The surface we are looking at belongs to an ArsC family reductase from Gammaproteobacteria. It is mostly helical, with a few neighboring loops, and it mixes hydrophobic side chains with polar and charged ones. The binder that covers it is an antibody Fv. All the structures here are models, and every effect on binding is an estimate that no experiment has checked.

Here is the target: MILYGIKNCDTVKKARKWLEQNEHAFEFHDFRQDGLTEQQVENWAKLIGWETLFNKRSTSYRALADDVKASLNEASAIKLMTEQPTLIKRPVLERDNQIINGFKADSYQAWLNQ

And here is the starting antibody: VH: QVQLVQSGAEVKKPGSSVKVSCKASGGRSKLLLASWVRQAPGQGLEWMGWIFAIVGVANYAQKFQGRVIITADESSNTAYMELNSLKSEDTAVYYCAKQSLLFDEDNEDSGVLALDIWGQGTMVTVSS VL: DIVLTQTPLSLPVSLGDQASISCRSSQSLVNSDGNTPLHWYLQKPGQSPKLLIYKVSKRFSGVPDRFSGSGSGTDFTLKISRVEAEDLGVYFCSQLFPDQPTTFGAGTKLELK

The predicted pose of the binder on its target:
Amino acid sequence: MILYGIKNCDTVKKARKWLEQNEHAFEFHDFRQDGLTEQQVENWAKLIGWETLFNKRSTSYRALADDVKASLNEASAIKLMTEQPTLIKRPVLERDNQIINGFKADSYQAWLNQ
Amino acid sequence: QVQLVQSGAEVKKPGSSVKVSCKASGGRSKLLLASWVRQAPGQGLEWMGWIFAIVGVANYAQKFQGRVIITADESSNTAYMELNSLKSEDTAVYYCAKQSLLFDEDNEDSGVLALDIWGQGTMVTVSS
Amino acid sequence: DIVLTQTPLSLPVSLGDQASISCRSSQSLVNSDGNTPLHWYLQKPGQSPKLLIYKVSKRFSGVPDRFSGSGSGTDFTLKISRVEAEDLGVYFCSQLFPDQPTTFGAGTKLELK
């Protein structure tokens, strides 16, 4: 099981702490240290949809011009998230070629018990 | 590390056009968002416009609307700025600059846009 | 357009001096998300501008800690605690407020007395 994110991100820290406290084994992948490829983002977008993957509520999204926001589609969003991982709704938890993104304890508990 | 490499200096006559290229190379970065900024001799910096290269959406400063065309070629990771109907007042160094989201390491949602990587500049001289 | 007014336009110094450069915006640069996209650049002679400080006070990668930025709303300051020869050049403030034309201050030339 792999947890992806940015190490110092608050929601990523919460997810790591919850997984450790509930004794789930995982590897952590840091986008800055370990990298991120366009293919990997594309694969995630295929699994959950690019709009679920994309963090439209972030200040990073709000910093973009309205014309950029209006032009977003699956292809442009995948490339933008690859170049600017802060636009990904983090963390991404991957198990058996399935993912969930963002962190809520109840959601993690339900997803991991499936 | 990404670098922006611009096309060479040009000498132009009034009424003609110039097209400057800006290629991103080195590292893994794509030139997704770019601005063009010019600097007349001994003067300050003047923003001309930006492009979102993947889709080809551009926005121009009002002063240049109708004279400037900013385009991109995604396959070559290159942006272009074309300035038409040149005047002597257009004599300047023309820079491309990468627009990036920069954020605090302790705050995941703190992104702001900045021009963090600049090309070497292209001198365009307009004289009769 | 948002106007950025820098003072002074020329700042003569001796090496080792403290230097202070002001940038005033014609309107508040605090975005609705609480962020302030106010940045500082240094352009050394014959070079392109290089990002020095972003988001009012954050040092860009590789920038020495003798550089500090401060301010809020409409008034911003760049300080150099001990000027070194490599710090000479023209300093620009800039704003990249969303959906506004990008603008720059006129520049402050930091030069030897």
């Amino acid at each position: 099981m792999i947890l992806y994110g940015i190490k110092n991100c608050d929601t990523v820290k919460k997810a790591r702490k919850w997984l450790e406290q509930n004794e789930h084994a995982f590897e952590f992948h840091d986008f800055r240290q370990d990298g991120l490829t366009e293919q990997q983002v594309e694969n995630w977008a295929k699994l959950i949809g690019w709009e679920t993957l994309f963090n439209k509520r972030s200040t990073s999204y709000r910093a973009l011009a309205d014309d950029v926001k209006a032009s977003l589609n699956e292809a442009s969003a995948i490339k933008l998230m690859t170049e600017q991982p802060t636009l990904i709704k983090r963390p991404v938890l991957e198990r058996d070629n399935q993912i969930i993104n963002g962190f809520k304890a109840d959601s993690y508990q339900a997803w991991l018990n499936q | 590390q990404v670098q922006l490499v611009q096309s060479g200096a040009e000498v132009k006559k009034p009424g003609s056009s110039v097209k400057v290229s800006c290629k991103a190379s080195g590292g893994r970065s794509k030139l997704l968002l770019a601005s063009w900024v010019r600097q007349a001799p001994g003067q300050g910096l003047e923003w001309m416009g930006w492009i979102f290269a993947i889709v080809g959406v551009a926005n121009y400063a009002q002063k240049f609307q109708g004279r400037v065309i900013i385009t991109a070629d995604e396959s070559s990771n290159t942006a272009y700025m074309e300035l038409n109907s040149l005047k002597s007042e257009d004599t300047a160094v023309y820079y491309c600059a990468k627009q990036s989201l920069l954020f605090d390491e302790d705050n995941e949602d703190s992104g702001v846009l900045a021009l963090d990587i600049w090309g070497q500049g292209t001198m365009v001289t307009v004289s009769s | 357009d948002i106007v950025l007014t820098q003072t002074p336009l020329s700042l003569p110094v001796s090496l080792g001096d403290q230097a202070s450069i002001s940038c005033r915006s014609s309107q508040s640069l605090v975005n609705s998300d609480g962020n302030t996209p106010l940045h500082w650049y240094l352009q050394k002679p014959g070079q392109s501008p290089k990002l020095l400080i972003y988001k009012v006070s954050k040092r860009f990668s590789g920038v020495p800690d003798r550089f500090s930025g401060s301010g809020s709303g409409t008034d911003f300051t760049l300080k150099i605690s001990r000027v070194e020869a490599e710090d000479l050049g023209v300093y620009f403030c800039s704003q990249l407020f969303p959906d506004q034309p990008t603008t720059f201050g006129a520049g402050t030339k930091l030069e030897l007395k």

Antibody residues are marked HC for the heavy chain or LC for the light chain, and are numbered sequentially along each chain. Residues without a chain label belong to the target.

At the outset, CDR-H1 meets L80 and E83, while CDR-H2 lies over A65, V68 and their neighbors. CDR-H3 runs along T59 and reaches toward R32, and the light chain touches T59, A63, A65 and D66.

## Trial 1: HC 50 and 103

We begin with HC W50→F and HC F103→Y, and predicted affinity is much lower. In the starting design, HC W50 in CDR-H2 rests on A65 and V68, and HC F103 in CDR-H3 rests on R32 and T86. The variant has no reliable pose, so we cannot inspect its contacts. A smaller ring might cover the hydrophobic surface less well, or the added hydroxyl might fit poorly. We keep the starting design.

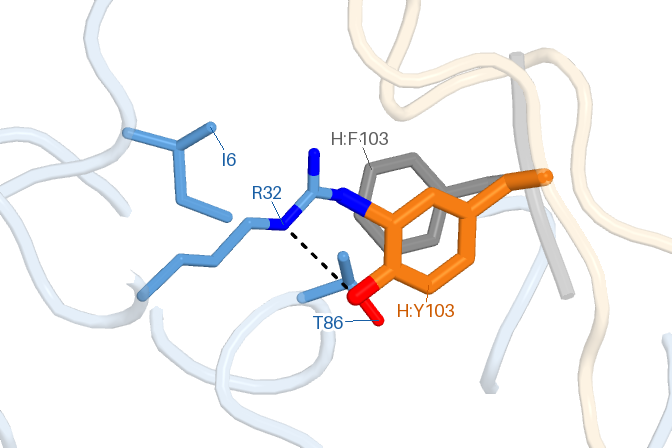
HC F103→Y is shown near target I6, R32 and T86, with the old side chain in gray, the new one in orange and target residues in blue. Throughout, dashed lines are the polar contacts of just the one model drawn; only those that persist from model to model count as bonds in the text.

## Trial 2: HC 54 and 111

Next come HC I54→Q and HC G111→W. Predicted affinity is again far lower, and the model cannot place the antibody with confidence. HC I54 normally leans on S76 and K79, and glutamine makes that spot polar. HC G111 hydrogen-bonds to T59 through its backbone, so a tryptophan there may crowd the target or distort CDR-H3. Either could be responsible, and neither is kept.

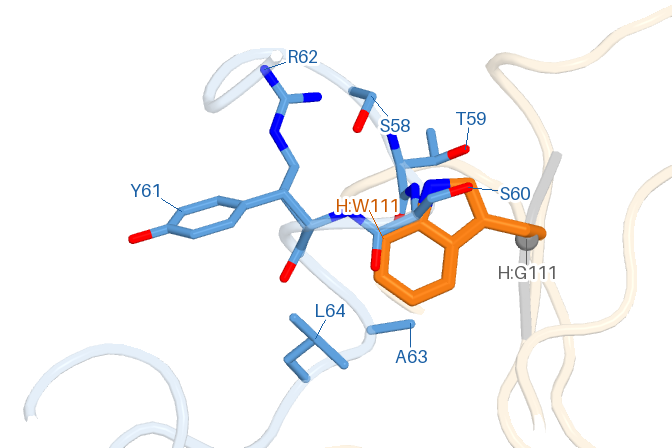
HC G111→W is laid onto the earlier design's pose, beside target residues S58 through L64.

## Trial 3: HC 103 and 110

With HC F103→I and HC S110→N, predicted affinity is about the same. The isoleucine covers R32 and T86 as the ring did, and the asparagine preserves the backbone hydrogen bond to T59. Elsewhere, HC V57 leaves D67 and HC E108 leaves C9. So HC 103 apparently need not be aromatic, but with nothing gained, we stay with the starting design.

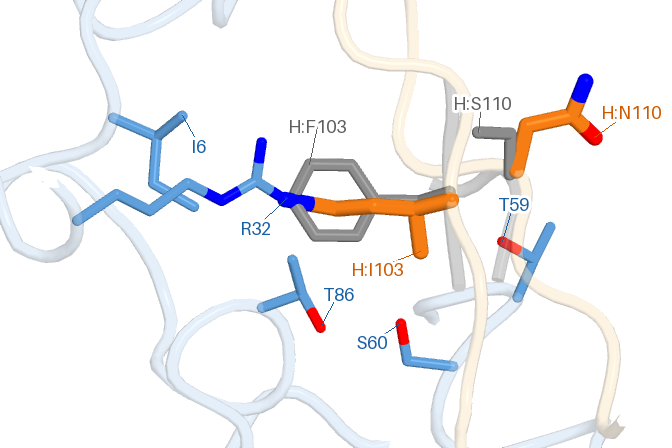
HC F103→I and HC S110→N appear with target I6, R32, T59, S60 and T86.

## Trial 4: HC 108 and 109

Replacing two acidic residues in CDR-H3, HC E108→N and HC D109→L, gives lower predicted affinity. HC 108 trades its contact with C9 for a hydrogen bond to R32, and HC 109 keeps its backbone bond to T59. On contacts alone, that looks like a fair exchange. One possible explanation is the loss of negative charge near the target's arginines. We set the pair aside.

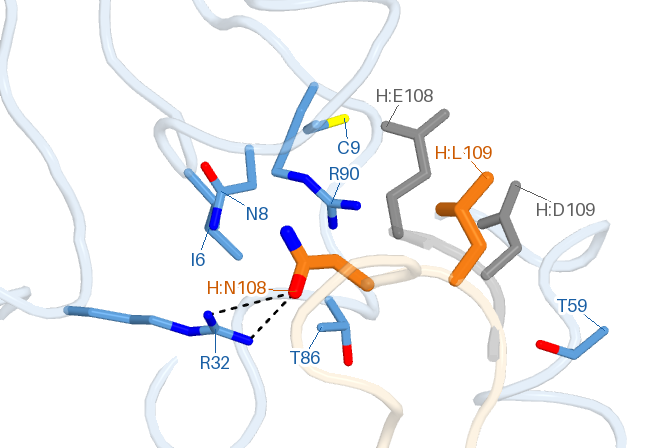
HC E108→N and HC D109→L are drawn with nearby target residues, including C9, R32, T59 and R90.

## Trial 5: HC 59 and 110

Now take HC N59→P with HC S110→L. Predicted affinity is much lower, with no dependable pose. HC N59 only grazes D67, but proline restricts the backbone and could disturb CDR-H2. HC S110 bonds to T59 through its backbone, and although asparagine was tolerated there, a hydrophobic leucine may not be. We cannot separate the two effects, and we keep neither replacement.

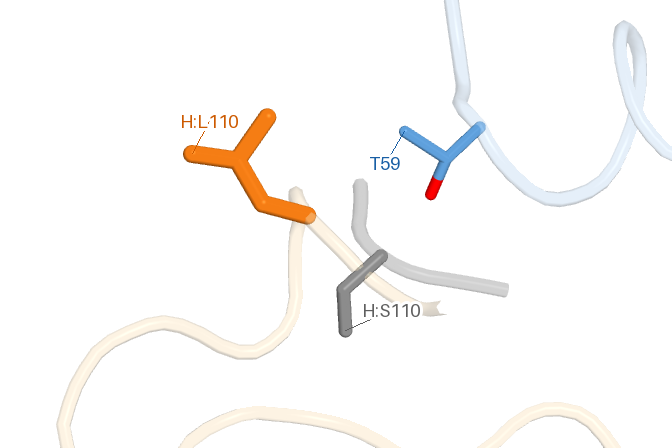
HC S110→L is shown next to target T59.

## Trial 6: HC 53 and 105

The pair HC A53→S and HC E105→P leaves predicted affinity essentially unchanged. HC 53 has no stable contact with the target before or after. HC E105 brushes N8 and R32, and the proline brushes only N8. Both positions seem peripheral, and the starting design stands.

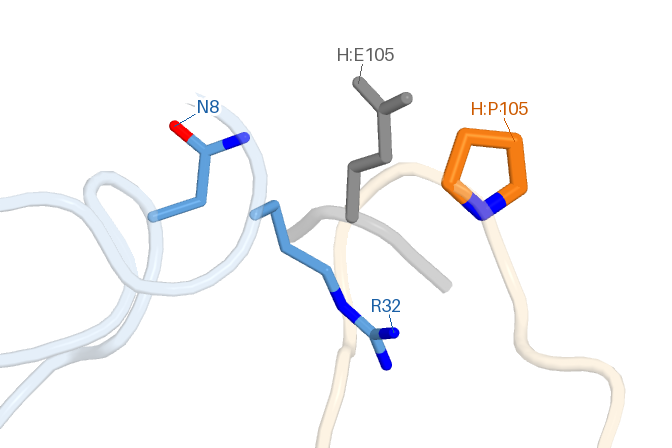
HC E105→P is shown with target N8 and R32.

## Trial 7: LC 38

Here is a single replacement in CDR-L1, LC L38→F, and predicted affinity hardly moves. Neither leucine nor phenylalanine makes lasting contact with the target, so the larger ring presumably has nothing new to cover. It is not carried forward.

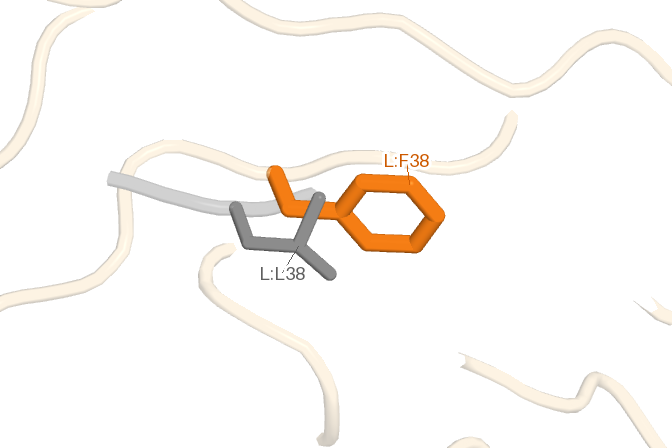
LC L38→F is shown with no target residue close enough to draw.

## Trial 8: HC 30 and LC 99

Combining HC K30→N with LC D99→Y makes predicted affinity far lower, and no trustworthy pose emerges. HC K30 lies against E83 and bonds to it through its backbone. LC D99, in CDR-L3, fits against A65 and D66 and hydrogen-bonds to the D66 backbone. Each original residue sits near a like charge, K79 and D66 respectively, so neutral replacements might seem attractive. Perhaps the existing contacts outweigh that repulsion. Both originals stay.

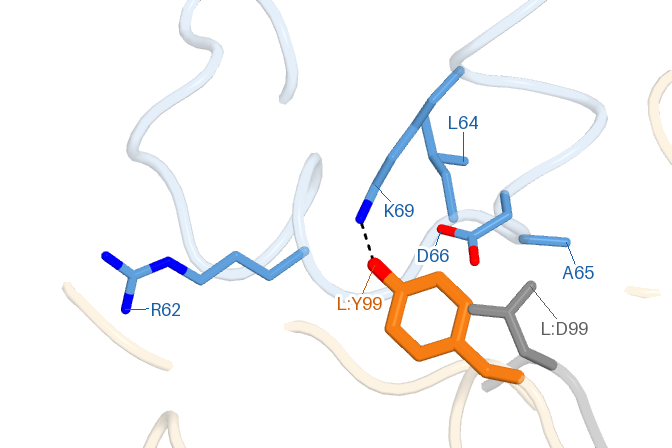
LC D99→Y is drawn with target R62, L64, A65, D66 and K69.

## Trial 9: LC 35

We return to CDR-L1 with LC N35→F, and predicted affinity is higher. The asparagine only skims T59, and the phenylalanine has no consistent target contact in this model. What appears instead is a salt bridge between nearby LC D33 and R62. The benefit may therefore be indirect, with the ring settling the loop so that the aspartate reaches the arginine. This becomes the best design so far.

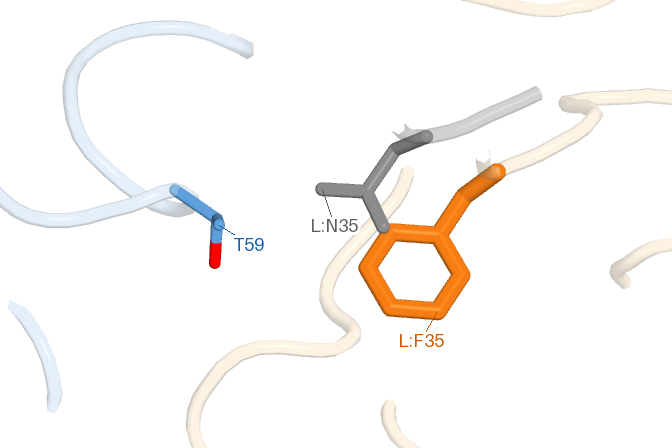
LC N35→F is shown beside target T59.

## Trial 10: HC 32 and 52

On that background, HC L32→V and HC F52→S give higher predicted affinity. The shorter valine in CDR-H1 keeps E83 but lets go of L80. HC F52 had been covering V68, L72, S76 and L80, whereas serine scarcely reaches V68. These are losses, so the contacts do not explain the gain, and we cannot credit either replacement alone. Both go into the best design so far.

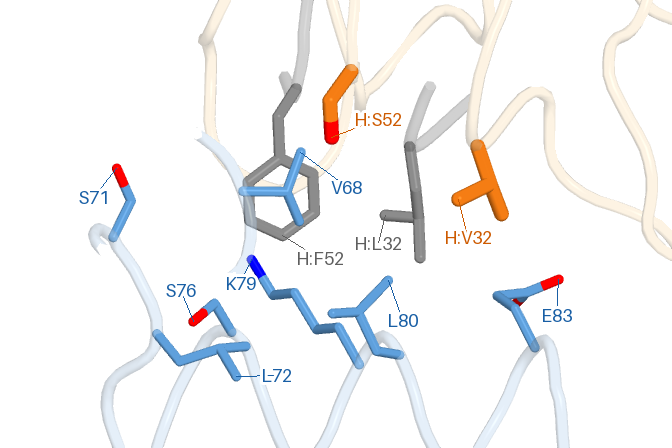
HC L32→V and HC F52→S are shown with target residues including V68, L72, S76, L80 and E83.

## Trial 11: HC 33 and 52

Then we have HC L33→Q together with HC S52→F, and predicted affinity is higher again. HC 33 stays clear of the target. The restored phenylalanine now settles against L64, V68 and L80, a hydrophobic patch well suited to a ring. HC V57 gains contact with V68, and HC D109 adds hydrogen bonding to T59, while HC L101 loses Q84 and HC E105 loses a backbone bond to N8.

Notice that this design outperforms both earlier ones with phenylalanine at HC 52, so the ring itself is unlikely to have been the problem. It may simply sit better alongside the new CDR-H1 residues. We carry both replacements forward.

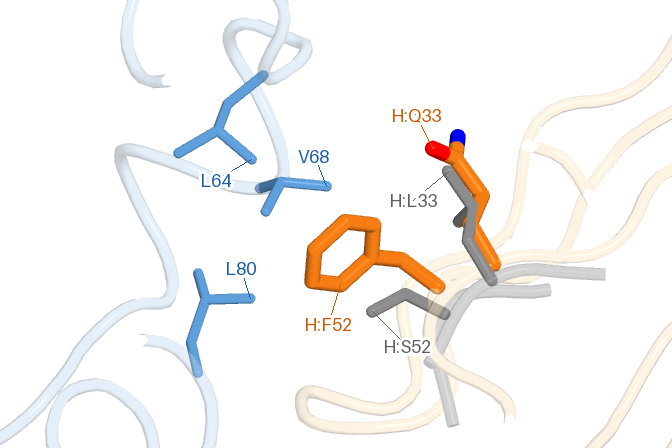
HC S52→F and HC L33→Q are drawn with target L64, V68 and L80.

## Trial 12: HC 30 and LC 99

With HC K30→H and LC D99→W, predicted affinity is much lower than for the best design so far. The histidine retains the lysine's contacts with E83. The tryptophan, however, gives up A65 and D66, including the backbone hydrogen bond, and only grazes R62. LC P98 also loses A65, and HC S110 loses its bond to T59. This points toward bulk at LC 99 as the likelier cause, which would fit the tyrosine in trial 8, although neither was tried alone. We discard the pair.

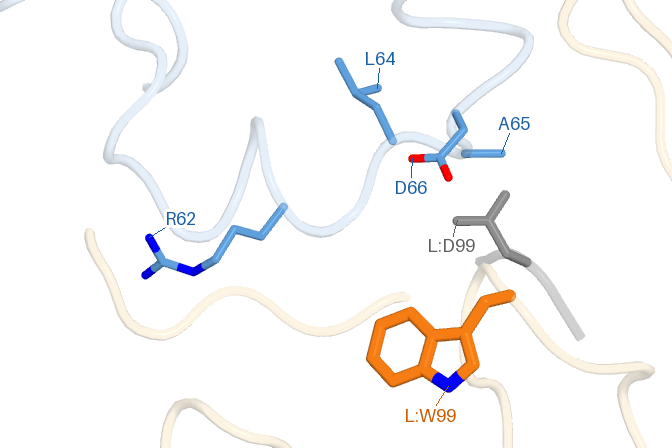
LC D99→W is shown with target R62, L64, A65 and D66.

## Trial 13: HC 57 and 101

For HC V57→N plus HC L101→K, predicted affinity is far lower and the pose is uncertain. HC V57 had been resting on D67 and V68, and HC L101 on S60. Putting polar or charged groups at these close contacts may cost more in lost hydration than it returns. Neither replacement is kept.

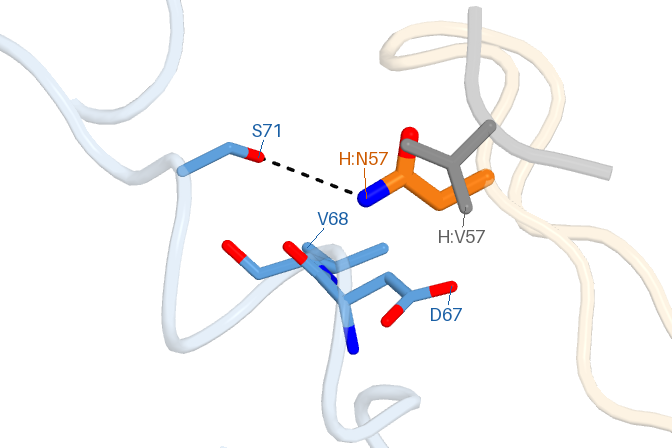
HC V57→N appears beside target D67, V68 and S71.

## Trial 14: HC 55 and 108

Two glycines, HC V55→G and HC E108→G, leave predicted affinity lower. HC 55 loses its hold on V68 and S71. HC E108, which by now lies against I6 and forms a salt bridge with R32, is reduced to glancing contacts. HC D109 finds a salt bridge with R90 but loses some hydrogen bonding to T59, and HC E74 packs less against K79. Lost contacts and looser loops could both contribute, and we keep the original residues.

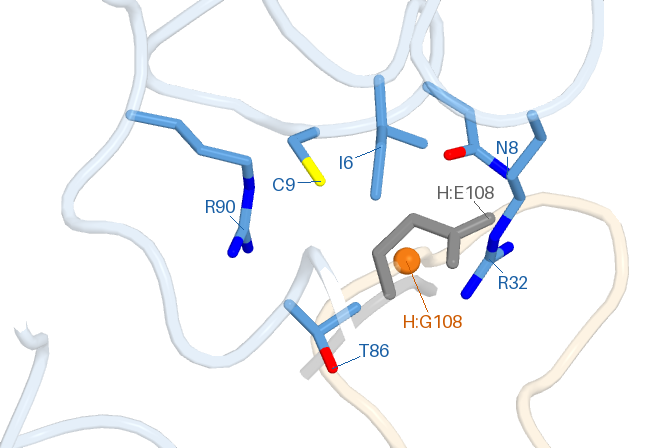
HC E108→G is drawn with target I6, N8, C9, R32, T86 and R90.

## What this target wants

The best design overall comes from trial 11, and its predicted affinity is much higher than at the start. It carries HC L32→V, HC L33→Q and LC N35→F, and its interface is modeled with confidence.

Here is its sequence: VH: QVQLVQSGAEVKKPGSSVKVSCKASGGRSKLVQASWVRQAPGQGLEWMGWIFAIVGVANYAQKFQGRVIITADESSNTAYMELNSLKSEDTAVYYCAKQSLLFDEDNEDSGVLALDIWGQGTMVTVSS VL: DIVLTQTPLSLPVSLGDQASISCRSSQSLVNSDGFTPLHWYLQKPGQSPKLLIYKVSKRFSGVPDRFSGSGSGTDFTLKISRVEAEDLGVYFCSQLFPDQPTTFGAGTKLELK

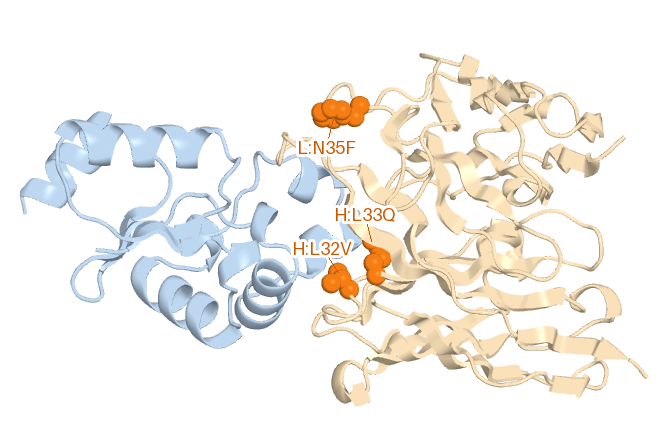
The final complex is shown with the target in pale blue, the antibody in pale orange and the changed side chains as orange spheres.

The predictions favor hydrophobic cover for L64, A65, V68 and L80, supplied by aromatic HC W50 and HC F52 and aliphatic HC I54, HC V55 and HC V57. They favor backbone hydrogen bonds from HC 109 through HC 111 to T59, which LC F35 also touches in the final model. Acidic side chains meet the target's basic ones: HC E108 with R32, LC D33 with R62, and framework HC E74 with K79. HC K30 and HC V32 hold E83, and the compact LC D99 bonds to the D66 backbone.

The replacements to be wary of are large rings at LC 99 or HC 111, polar groups or glycine at the hydrophobic contacts, and loss of the acid at HC 108. Each was tried alongside another replacement, so these cautions remain inferences from the models.